Mutations in a minibinder against a ParB/Sulfiredoxin domain-containing protein

The binder covers a target surface that is greasy along its middle and charged at its rim. One target helix supplies most of it, with isoleucine, valine, leucine and tyrosine side chains facing the binder and basic residues beside them. The start of a neighbouring helix and a phenylalanine from a distant loop complete the site. The target is the ParB/Sulfiredoxin domain-containing protein from the Patescibacteria group, and the binder is a 73-residue minibinder.

The complexes, and every effect on binding described here, came from a structure prediction model's judgement of the interface; nothing was measured.

Target sequence: MKLLEVADNEIVTMDDYPIYDLQIGVSDGVILKLYFRIFQKHCADIIARTIILPKELVASAFDKKIKKKFDDFKNNHPQVKYLALDGNHRTTAASLTKSKIPAILFENDNDCKEIQKMNNSAEVFRPHTNNSINECVLELKDHFLKVNQFYTVAEKTKRMVDDMSIDMPQYMRDSFNQK
Starting binder sequence: MSEKEELVERMKEIAERKNDRALMLIAEIPRDPRISLEDIREIFGDVIEEDLPLFEDDPDIREKTNELKEVLK

Co-folded model of the target and the binder:
């Protein structure tokens, strides 16, 4: 099992924008605020790892229709290497704060088993309970077949920041837009 | 056991009874021994003041939230 730090433009998100309700007092908003502060404090490698899979492993399971769409996406995104299996709040917070995303790379069944042994607080959003890499790949395949579109974490976060109809705190927008 | 550790354990018990993801984060993150009290204050200060009131109708949560706020001052 490999531990990595990756850029927000190297990972495809499962996050189906605009599924967040960022209003004060709604759990998604609270969770995003907490992870935003974690990344600002530079504690994310302790608490906020995201599970990712190599793009080739996931793409091998796509059917003809979604694979064509993913190939077109890849042609426009040569830096993309991974798809995220979880971590919608964590990866958004990393992108908002211009941080690398601490990640756990899943490549095989042993990686799925090792994470369950480690049992650390960085996995407060319960990691997927899948016991095999094929179950992880199937979950991603089913998700992208349903949503039928691909965004990097960077692209999804920019769409959220630019969308003034969602109730994103101004300090998050400012953080994303500063150099 | 320190005052911080005792309070955080009480918040964890309450969070588990409520089955609330955000409250569980608030209880779990401070338990990491690498995270200082100052780190906790910086991470949780605004969230506890702004967002935790959504749980204030539960007397146990209200009491433990107020205690956590005092520790974080």
């Amino acid at each position: 099992m490999k531990l990595l730090e990756v850029a927000d433009n190297e990972i495809v998100t499962m996050d189906d924008y605009p599924i967040y309700d960022l209003q004060i007092g709604v759990s998604d908003g609270v969770i995003l605020k907490l992870y935003f502060r974690i990344f600002q404090k530079h504690c994310a490698d302790i608490i906020a790892r995201t599970i990712i899979l190599p793009k080739e492993l996931v793409a091998s399971a796509f059917d003809k229709k979604i694979k064509k769409k993913f190939d077109d996406f890849k042609n426009n995104h040569p830096q993309v290497k991974y798809l995220a299996l979880d971590g919608n709040h964590r990866t958004t917070a990393a992108s908002l704060t211009k941080s690398k995303i601490p990640a756990i790379l899943f490549e095989n069944d042993n990686d799925c088993k090792e994470i369950q042994k480690m049992n650390n607080s960085a996995e407060v959003f319960r990691p997927h309970t899948n016991n095999s890499i094929n179950e992880c790949v199937l979950e991603l395949k089913d998700h992208f077949l349903k949503v039928n579109q691909f965004y990097t974490v960077a692209e999804k976060t920019k769409r959220m920041v630019d969308d003034m109809s969602i109730d994103m705190p101004q300090y998050m927008r400012d953080s994303f837009n500063q150099k | 056991m320190s005052e911080k550790e005792e309070l955080v354990e009480r918040m964890k018990e309450i969070a588990e009874r409520k089955n609330d993801r955000a409250l569980m984060l608030i209880a779990e993150i401070p338990r990491d021994p690498r995270i200082s009290l100052e780190d906790i204050r910086e991470i949780f200060g605004d969230v506890i003041e702004e967002d935790l009131p959504l749980f204030e109708d539960d007397p146990d949560i209200r009491e433990k939230t107020n205690e956590l706020k005092e520790v974080l001052k």

Two binder helices and the loop between them made the starting contacts. On the second helix, Leu25 lay against target Ile31, Leu34, Tyr35 and Phe125, while Ile29 reached target Ile38 and Ile47. On the third, Ile43, Phe44 and Val47 covered the greasy part of the target helix, and Asp39, Glu42, Asp46, Glu50 and Asp51 formed salt bridges with target Lys41, Arg37 and Lys33. Each variant below was compared with the running best, which changed only when a variant was predicted to beat it.

The first variant carried Ala22 to Ile, in the second helix. It was predicted to weaken binding, so the starting design remained the running best. Ala22 had rested on target Val30; Ile22 touched Ser27, Val30 and Ile31, and binder Glu28 also gained a contact with target Val124. More contacts did not help here, perhaps because the larger side chain crowded a close-fitting spot.

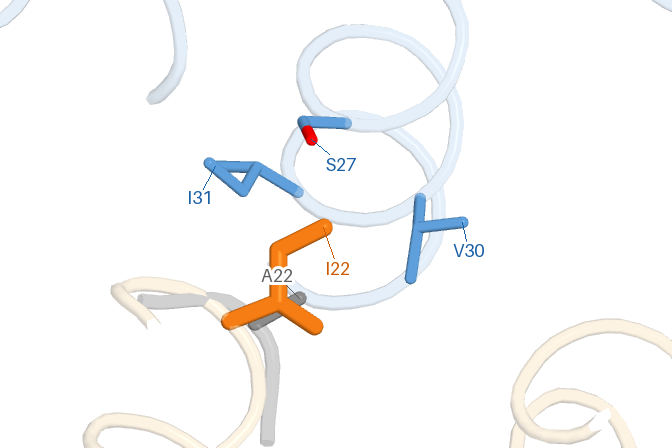
Ala22 to Ile beside target Ser27, Val30 and Ile31, with the old side chain gray, the new one orange and the target's residues blue. Here and below, any dashes link polar atoms that lie close in one sampled model; the text counts only contacts that most of the models share.

Next came Val47 to Leu, in the third helix. The modelled interaction got weaker, and the mutation was dropped. Val47 had sat against target Val30 and Leu34, but the model gave no dependable placement for the variant. Leucine is just as greasy but larger, so a shortage of room is a possible reason.

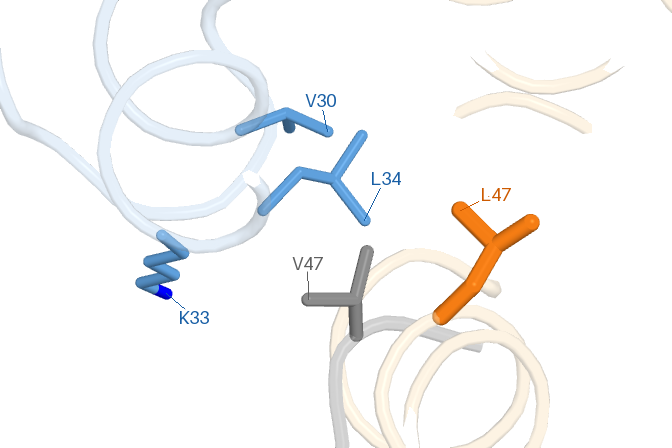
Val47 to Leu near target Val30, Lys33 and Leu34, with the variant laid onto the earlier design's pose.

The third variant changed Ile35 to Lys, in the loop. It was expected to be a much weaker binder, and the running best stood. Ile35 had no lasting contact with the target, and the lysine could not be placed reliably. The likeliest problem is the swap of a greasy side chain for a charged one at this edge of the interface.

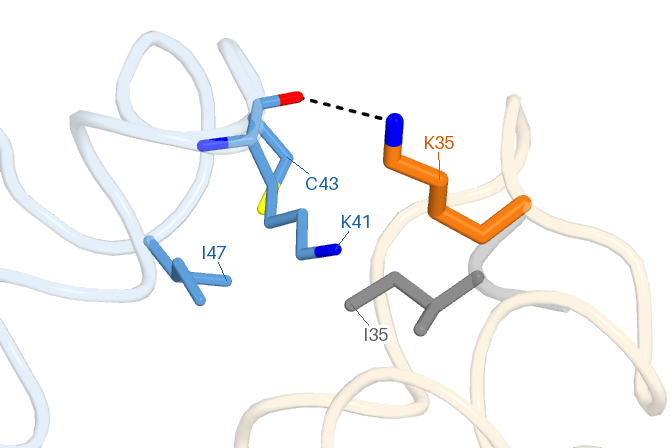
Ile35 to Lys near target Lys41, Cys43 and Ile47.

Ile26 to Val, in the second helix, was then tried. This variant was predicted to destabilize the complex and was not kept. Ile26 had only grazed target Leu34, whereas Val26 made a fuller contact with it. The contacts therefore do not explain the loss.

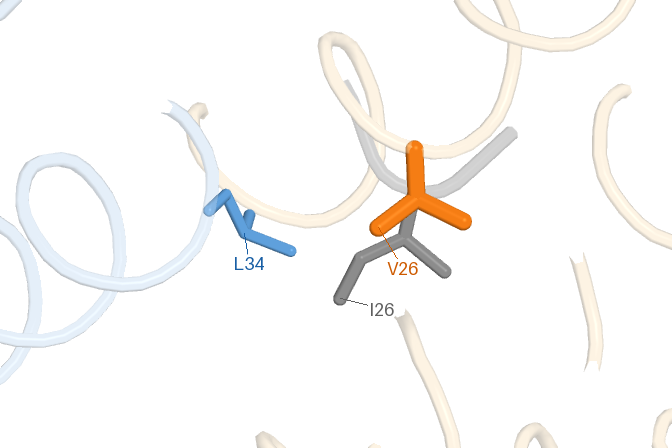
Ile26 to Val beside target Leu34.

In the fifth variant, Asp39 to Trp altered the start of the third helix. Binding was predicted to weaken, leaving the running best unchanged. Asp39 had touched target Lys41 and paired with it in a salt bridge. Tryptophan has no negative charge to offer that lysine, which probably counted against it, though its own position was uncertain.

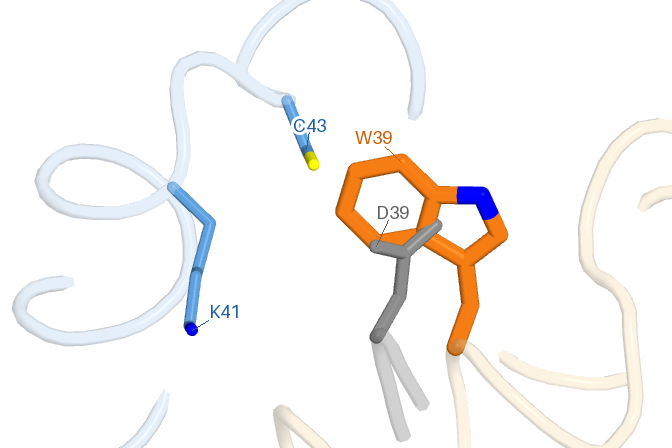
Asp39 to Trp near target Lys41 and Cys43.

Glu50 to Pro, further along the same helix, followed. The modelled interaction became weaker, and Glu50 was retained. The glutamate's salt bridge with target Lys33 disappeared, and Pro50 made no lasting contact of its own. The binder shifted, bringing Asp46 against target Arg37 and Phe55 against target Gln23. Proline fits poorly within helices, so a disturbed helix may lie behind the result.

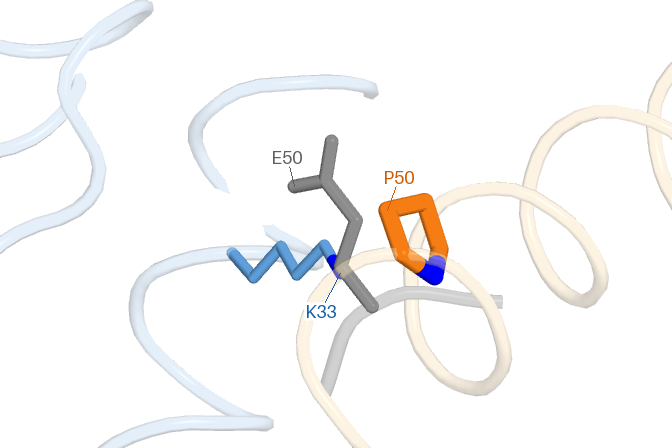
Glu50 to Pro near target Lys33, with the old binder laid onto the new pose.

Asp51 to Leu came next, one residue along. It was expected to be a weaker binder and was not carried forward. Asp51 had contacted target Val30 and formed a salt bridge with target Lys33. Leucine cannot replace that charge pairing, a plausible cause of the loss, although the model was unsure where the new side chain went.

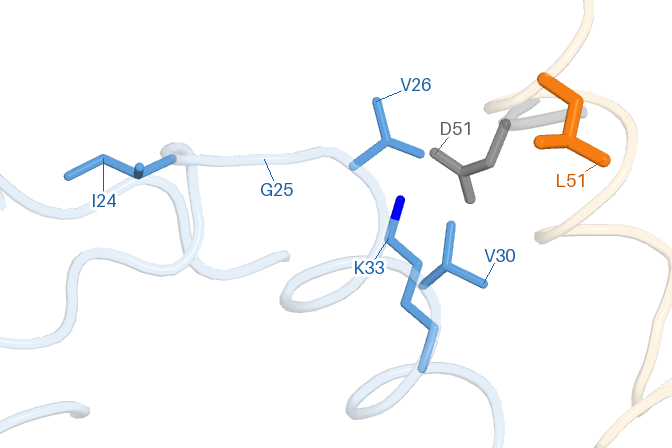
Asp51 to Leu near target Ile24, Gly25, Val26, Val30 and Lys33.

The eighth variant put Leu25 to Arg at the middle of the second helix. Predicted binding was about level with the running best, which stayed in place. Leu25 had touched target Ile31, Leu34, Tyr35 and Phe125. Arg25 instead ended up near target Arg90, which has the same charge, and the binder moved. That looks unfavorable, so the contacts do not show why the prediction held level.

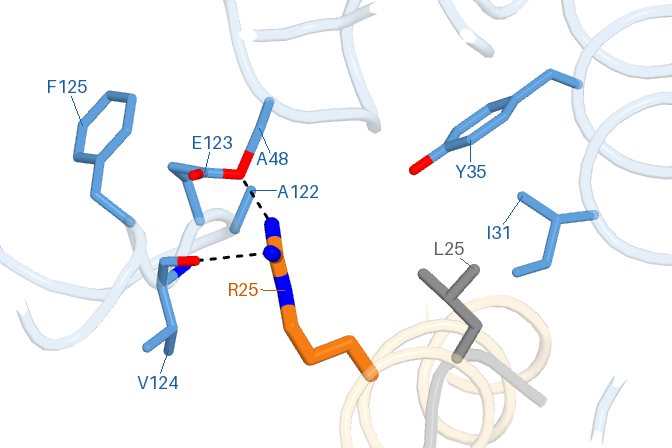
Leu25 to Arg near target Ile31, Tyr35, Ala48, Ala122, Glu123, Val124 and Phe125.

At the same position, Leu25 to Gln was tested. Again there was no clear change in predicted binding, and Leu25 stayed. Gln25 kept only the contact with target Phe125, and the binder shifted once more. The shift may have made up for the lost greasy contacts, but the contacts alone cannot settle this.

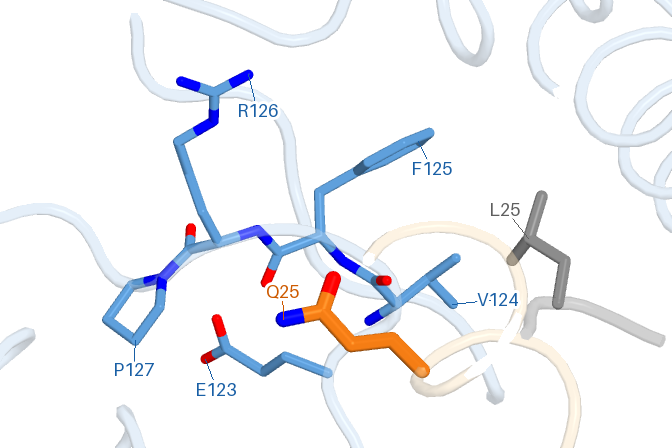
Leu25 to Gln near target Glu123, Val124, Phe125, Arg126 and Pro127, with the old binder laid onto the new pose.

The tenth variant replaced Arg34 with Lys in the loop. It was predicted to strengthen binding by a large margin and became the running best. Arg34 had touched only target Ile46; Lys34 touched Asp45 and Ile46 and formed a salt bridge with Asp45. Elsewhere, Arg21 paired with target Asp28, and Met24 and Glu28 reached target Arg126, while Leu25 lost Phe125 and Glu50 lost its salt bridge with Lys33. Both residues are positively charged, so charge alone cannot explain the gain; the new pairing with Asp45 is a likely contributor.

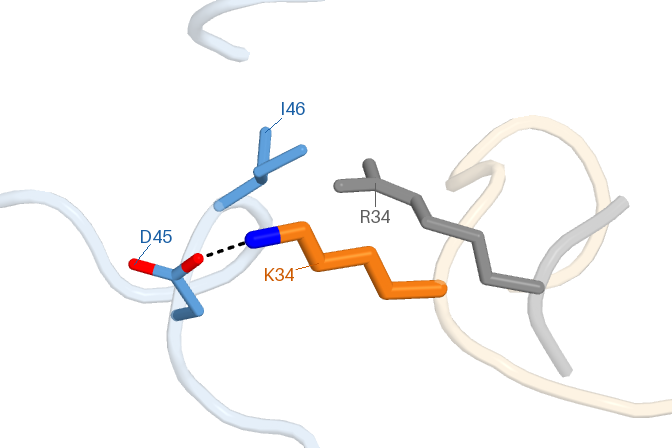
Arg34 to Lys near target Asp45 and Ile46.

With Lys34 in place, Met24 to Lys was tried in the second helix. The modelled interaction got much weaker, and the mutation was rejected. Met24 had lain against target Arg126, but Lys24 found no lasting partner. The binder shifted, and Glu28 lost its contact and salt bridge with Arg126, as did Leu25 its contact with target Ile47. Ile35 gained target Ile46, and Asp51 gained target Lys33. A positive charge facing Arg126 was probably repelled.

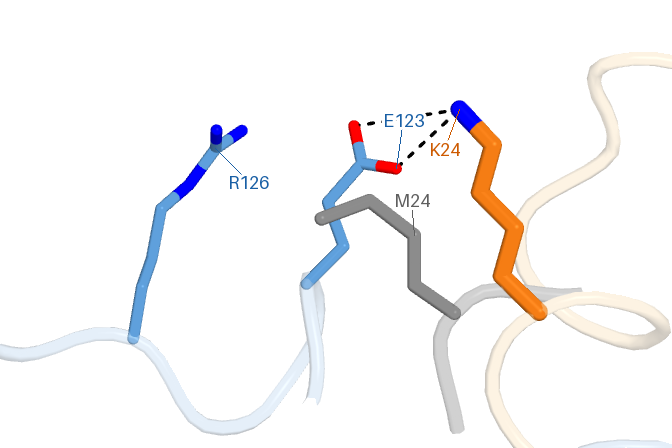
Met24 to Lys near target Glu123 and Arg126.

Glu28 to Arg, one helical turn on, was the next mutation. It was predicted to destabilize the complex severely, so Glu28 was kept. The glutamate had touched target Phe125 and Arg126 and formed a salt bridge with Arg126; Arg28 contacted only target Val124. The binder shifted, and Arg21 lost its salt bridge with target Asp28. Reversing the charge beside Arg126 probably replaced attraction with repulsion.

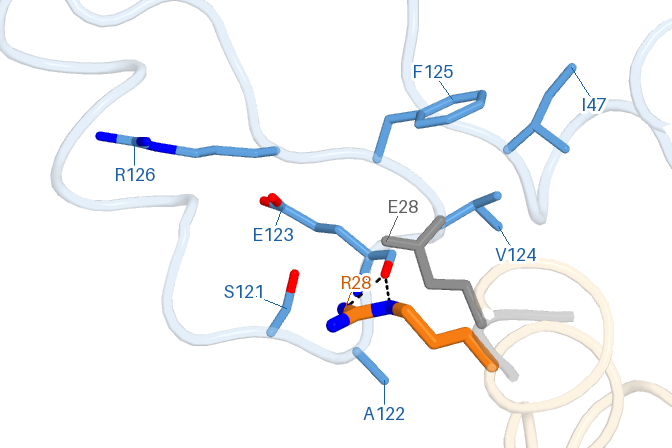
Glu28 to Arg near target Ile47, Ser121, Ala122, Glu123, Val124, Phe125 and Arg126.

Asp32 to Leu then changed the loop. This variant was expected to be a far weaker binder and went no further. The Asp32 side chain had hydrogen-bonded to the backbone of target Ile47 and had also touched Ile47 and Phe125. Leucine cannot make that hydrogen bond, which may account for the loss, though its placement was not trustworthy.

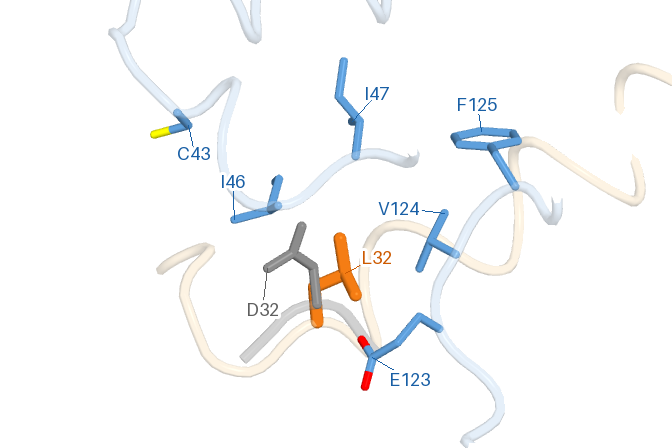
Asp32 to Leu near target Cys43, Ile46, Ile47, Glu123, Val124 and Phe125.

Arg21 to Gln, early in the second helix, came fourteenth. Predicted binding barely moved, and the running best was left as it was. Arg21 had formed a salt bridge with target Asp28 and touched Ile31. Gln21 gave up both but hydrogen-bonded to target Arg126, a polar contact that may have offset the loss.

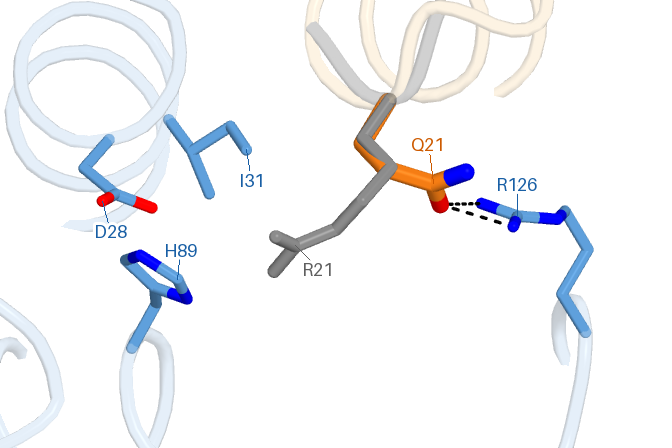
Arg21 to Gln near target Asp28, Ile31, His89 and Arg126.

The next variant had Phe44 to Leu in the third helix. Its predicted binding was much the same as before, and Phe44 stayed. The phenylalanine had covered target Leu34, while its backbone hydrogen-bonded to target Arg37. Leu44 only brushed Leu34, and Glu42 lost its contact with target Lys41. Leucine is also greasy, which may be enough at this spot.

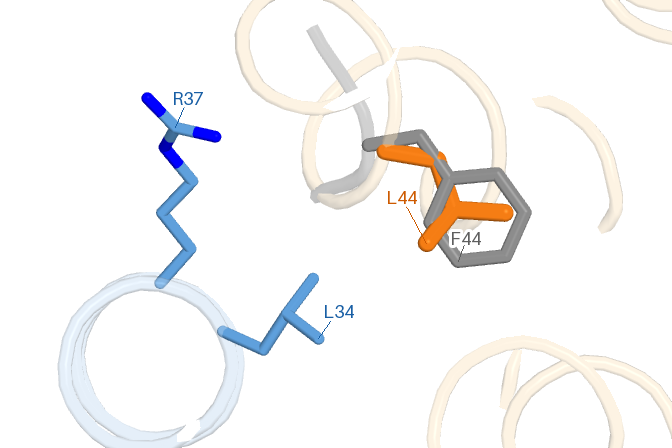
Phe44 to Leu near target Leu34 and Arg37.

Position 24 was revisited with Met24 to Arg. Binding was predicted to weaken greatly, and Met24 remained. Arg24 lost the contact with target Arg126 and gained no lasting one; Lys34 lost its contact with target Asp45, and Asp39 its contact with target Cys43. As with lysine, repulsion between like charges is the probable reason.

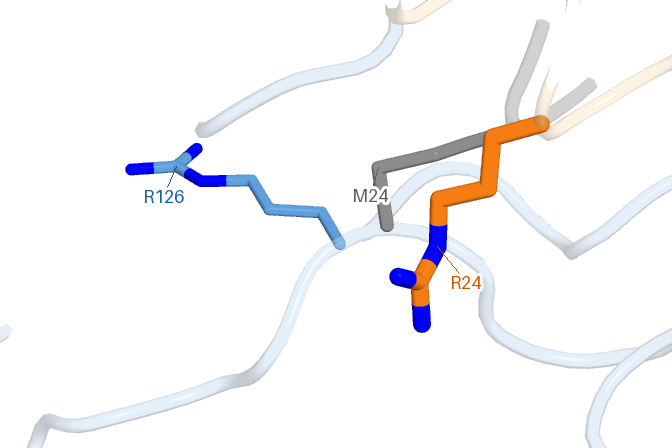
Met24 to Arg near target Arg126.

Asp32 to Trp returned to the loop. The modelled interaction was again far weaker, and Asp32 was retained. The hydrogen bond to the backbone of target Ile47 was at stake once more, and the tryptophan had no reliable placement. Losing the small, charged side chain is the change this variant shares with the leucine one.

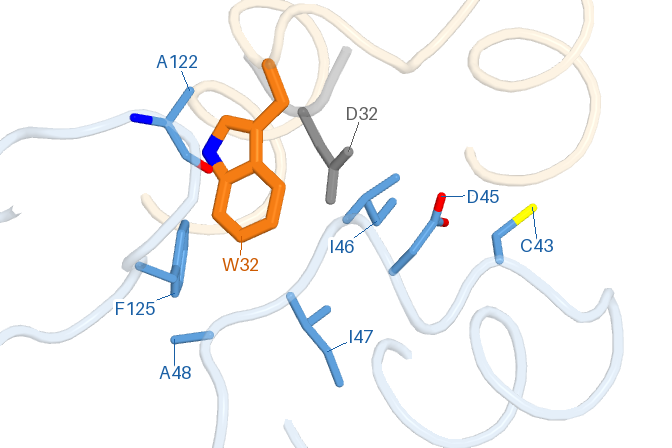
Asp32 to Trp near target Cys43, Asp45, Ile46, Ile47, Ala48, Ala122 and Phe125.

The eighteenth variant carried Lys64 to Phe in the fourth helix. It was predicted to stabilize the complex by a large margin and replaced the running best. Neither Lys64 nor Phe64 made a lasting contact with the target. Elsewhere, Ala22 and Leu23 gained target Val26, and Leu25 regained Phe125; Glu28 lost its contact and salt bridge with Arg126, and Arg31 lost Phe125. Any benefit of Phe64 must be indirect, and the contacts do not reveal its route.

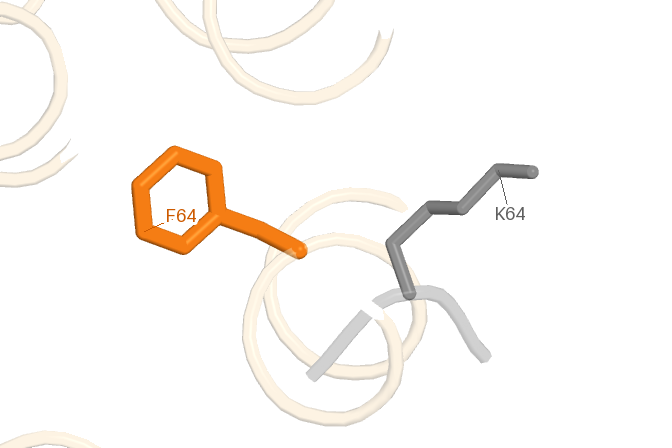
Lys64 to Phe, with no target residue close enough to be drawn.

That variant was the overall best, carrying Arg34 to Lys and Lys64 to Phe, and was expected to be a much stronger binder than the starting design.

Final binder sequence: MSEKEELVERMKEIAERKNDRALMLIAEIPRDPKISLEDIREIFGDVIEEDLPLFEDDPDIREFTNELKEVLK

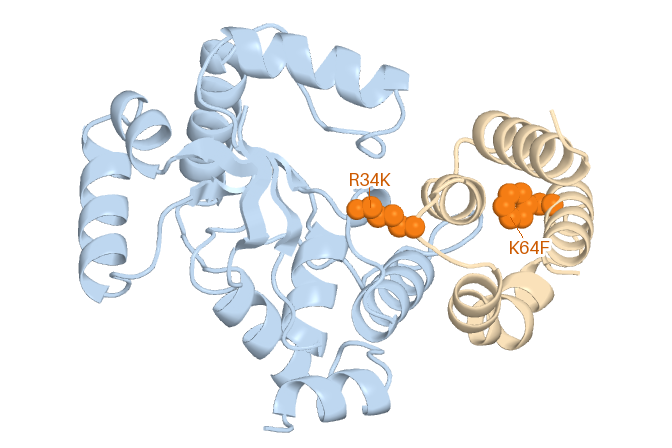
The whole final complex, with the target pale blue, the binder pale orange and the side chains that differ from the start as orange spheres.

For this target, the predictions favor a greasy center on the binder. Leu25, Ile29, Ile43, Phe44 and Val47 cover target Ile31, Leu34, Tyr35 and Ile38, with Ala22 beside Val26, Val30 and Ile31. Not every position is strict: Leu44 did about as well as Phe44, and Arg or Gln matched Leu25, though those two were tested only before Lys34 was present. Small changes still mattered, since Ile at 22, Leu at 47 and Val at 26 were all predicted to be worse.

Around that center, the predictions favor acidic residues facing the target's basic ones: Glu42 toward Lys41, Asp46 toward Arg37 and Asp51 toward Lys33. Asp39 did better than Trp, even though the final model shows it against Cys43 rather than paired with Lys41. In the loop, Lys34 suits target Asp45, and Asp32 did far better than either Leu or Trp.

Near target Arg126, added positive charge is best avoided: Lys or Arg at 24 and Arg at 28 were all predicted to be much worse. Glu28 remains the favored choice there, although the final design no longer shows its salt bridge with Arg126. Proline at 50 and lysine at 35 are also disfavored. Finally, Phe64 shows that a position away from the interface can matter to the prediction, for reasons the contacts leave open.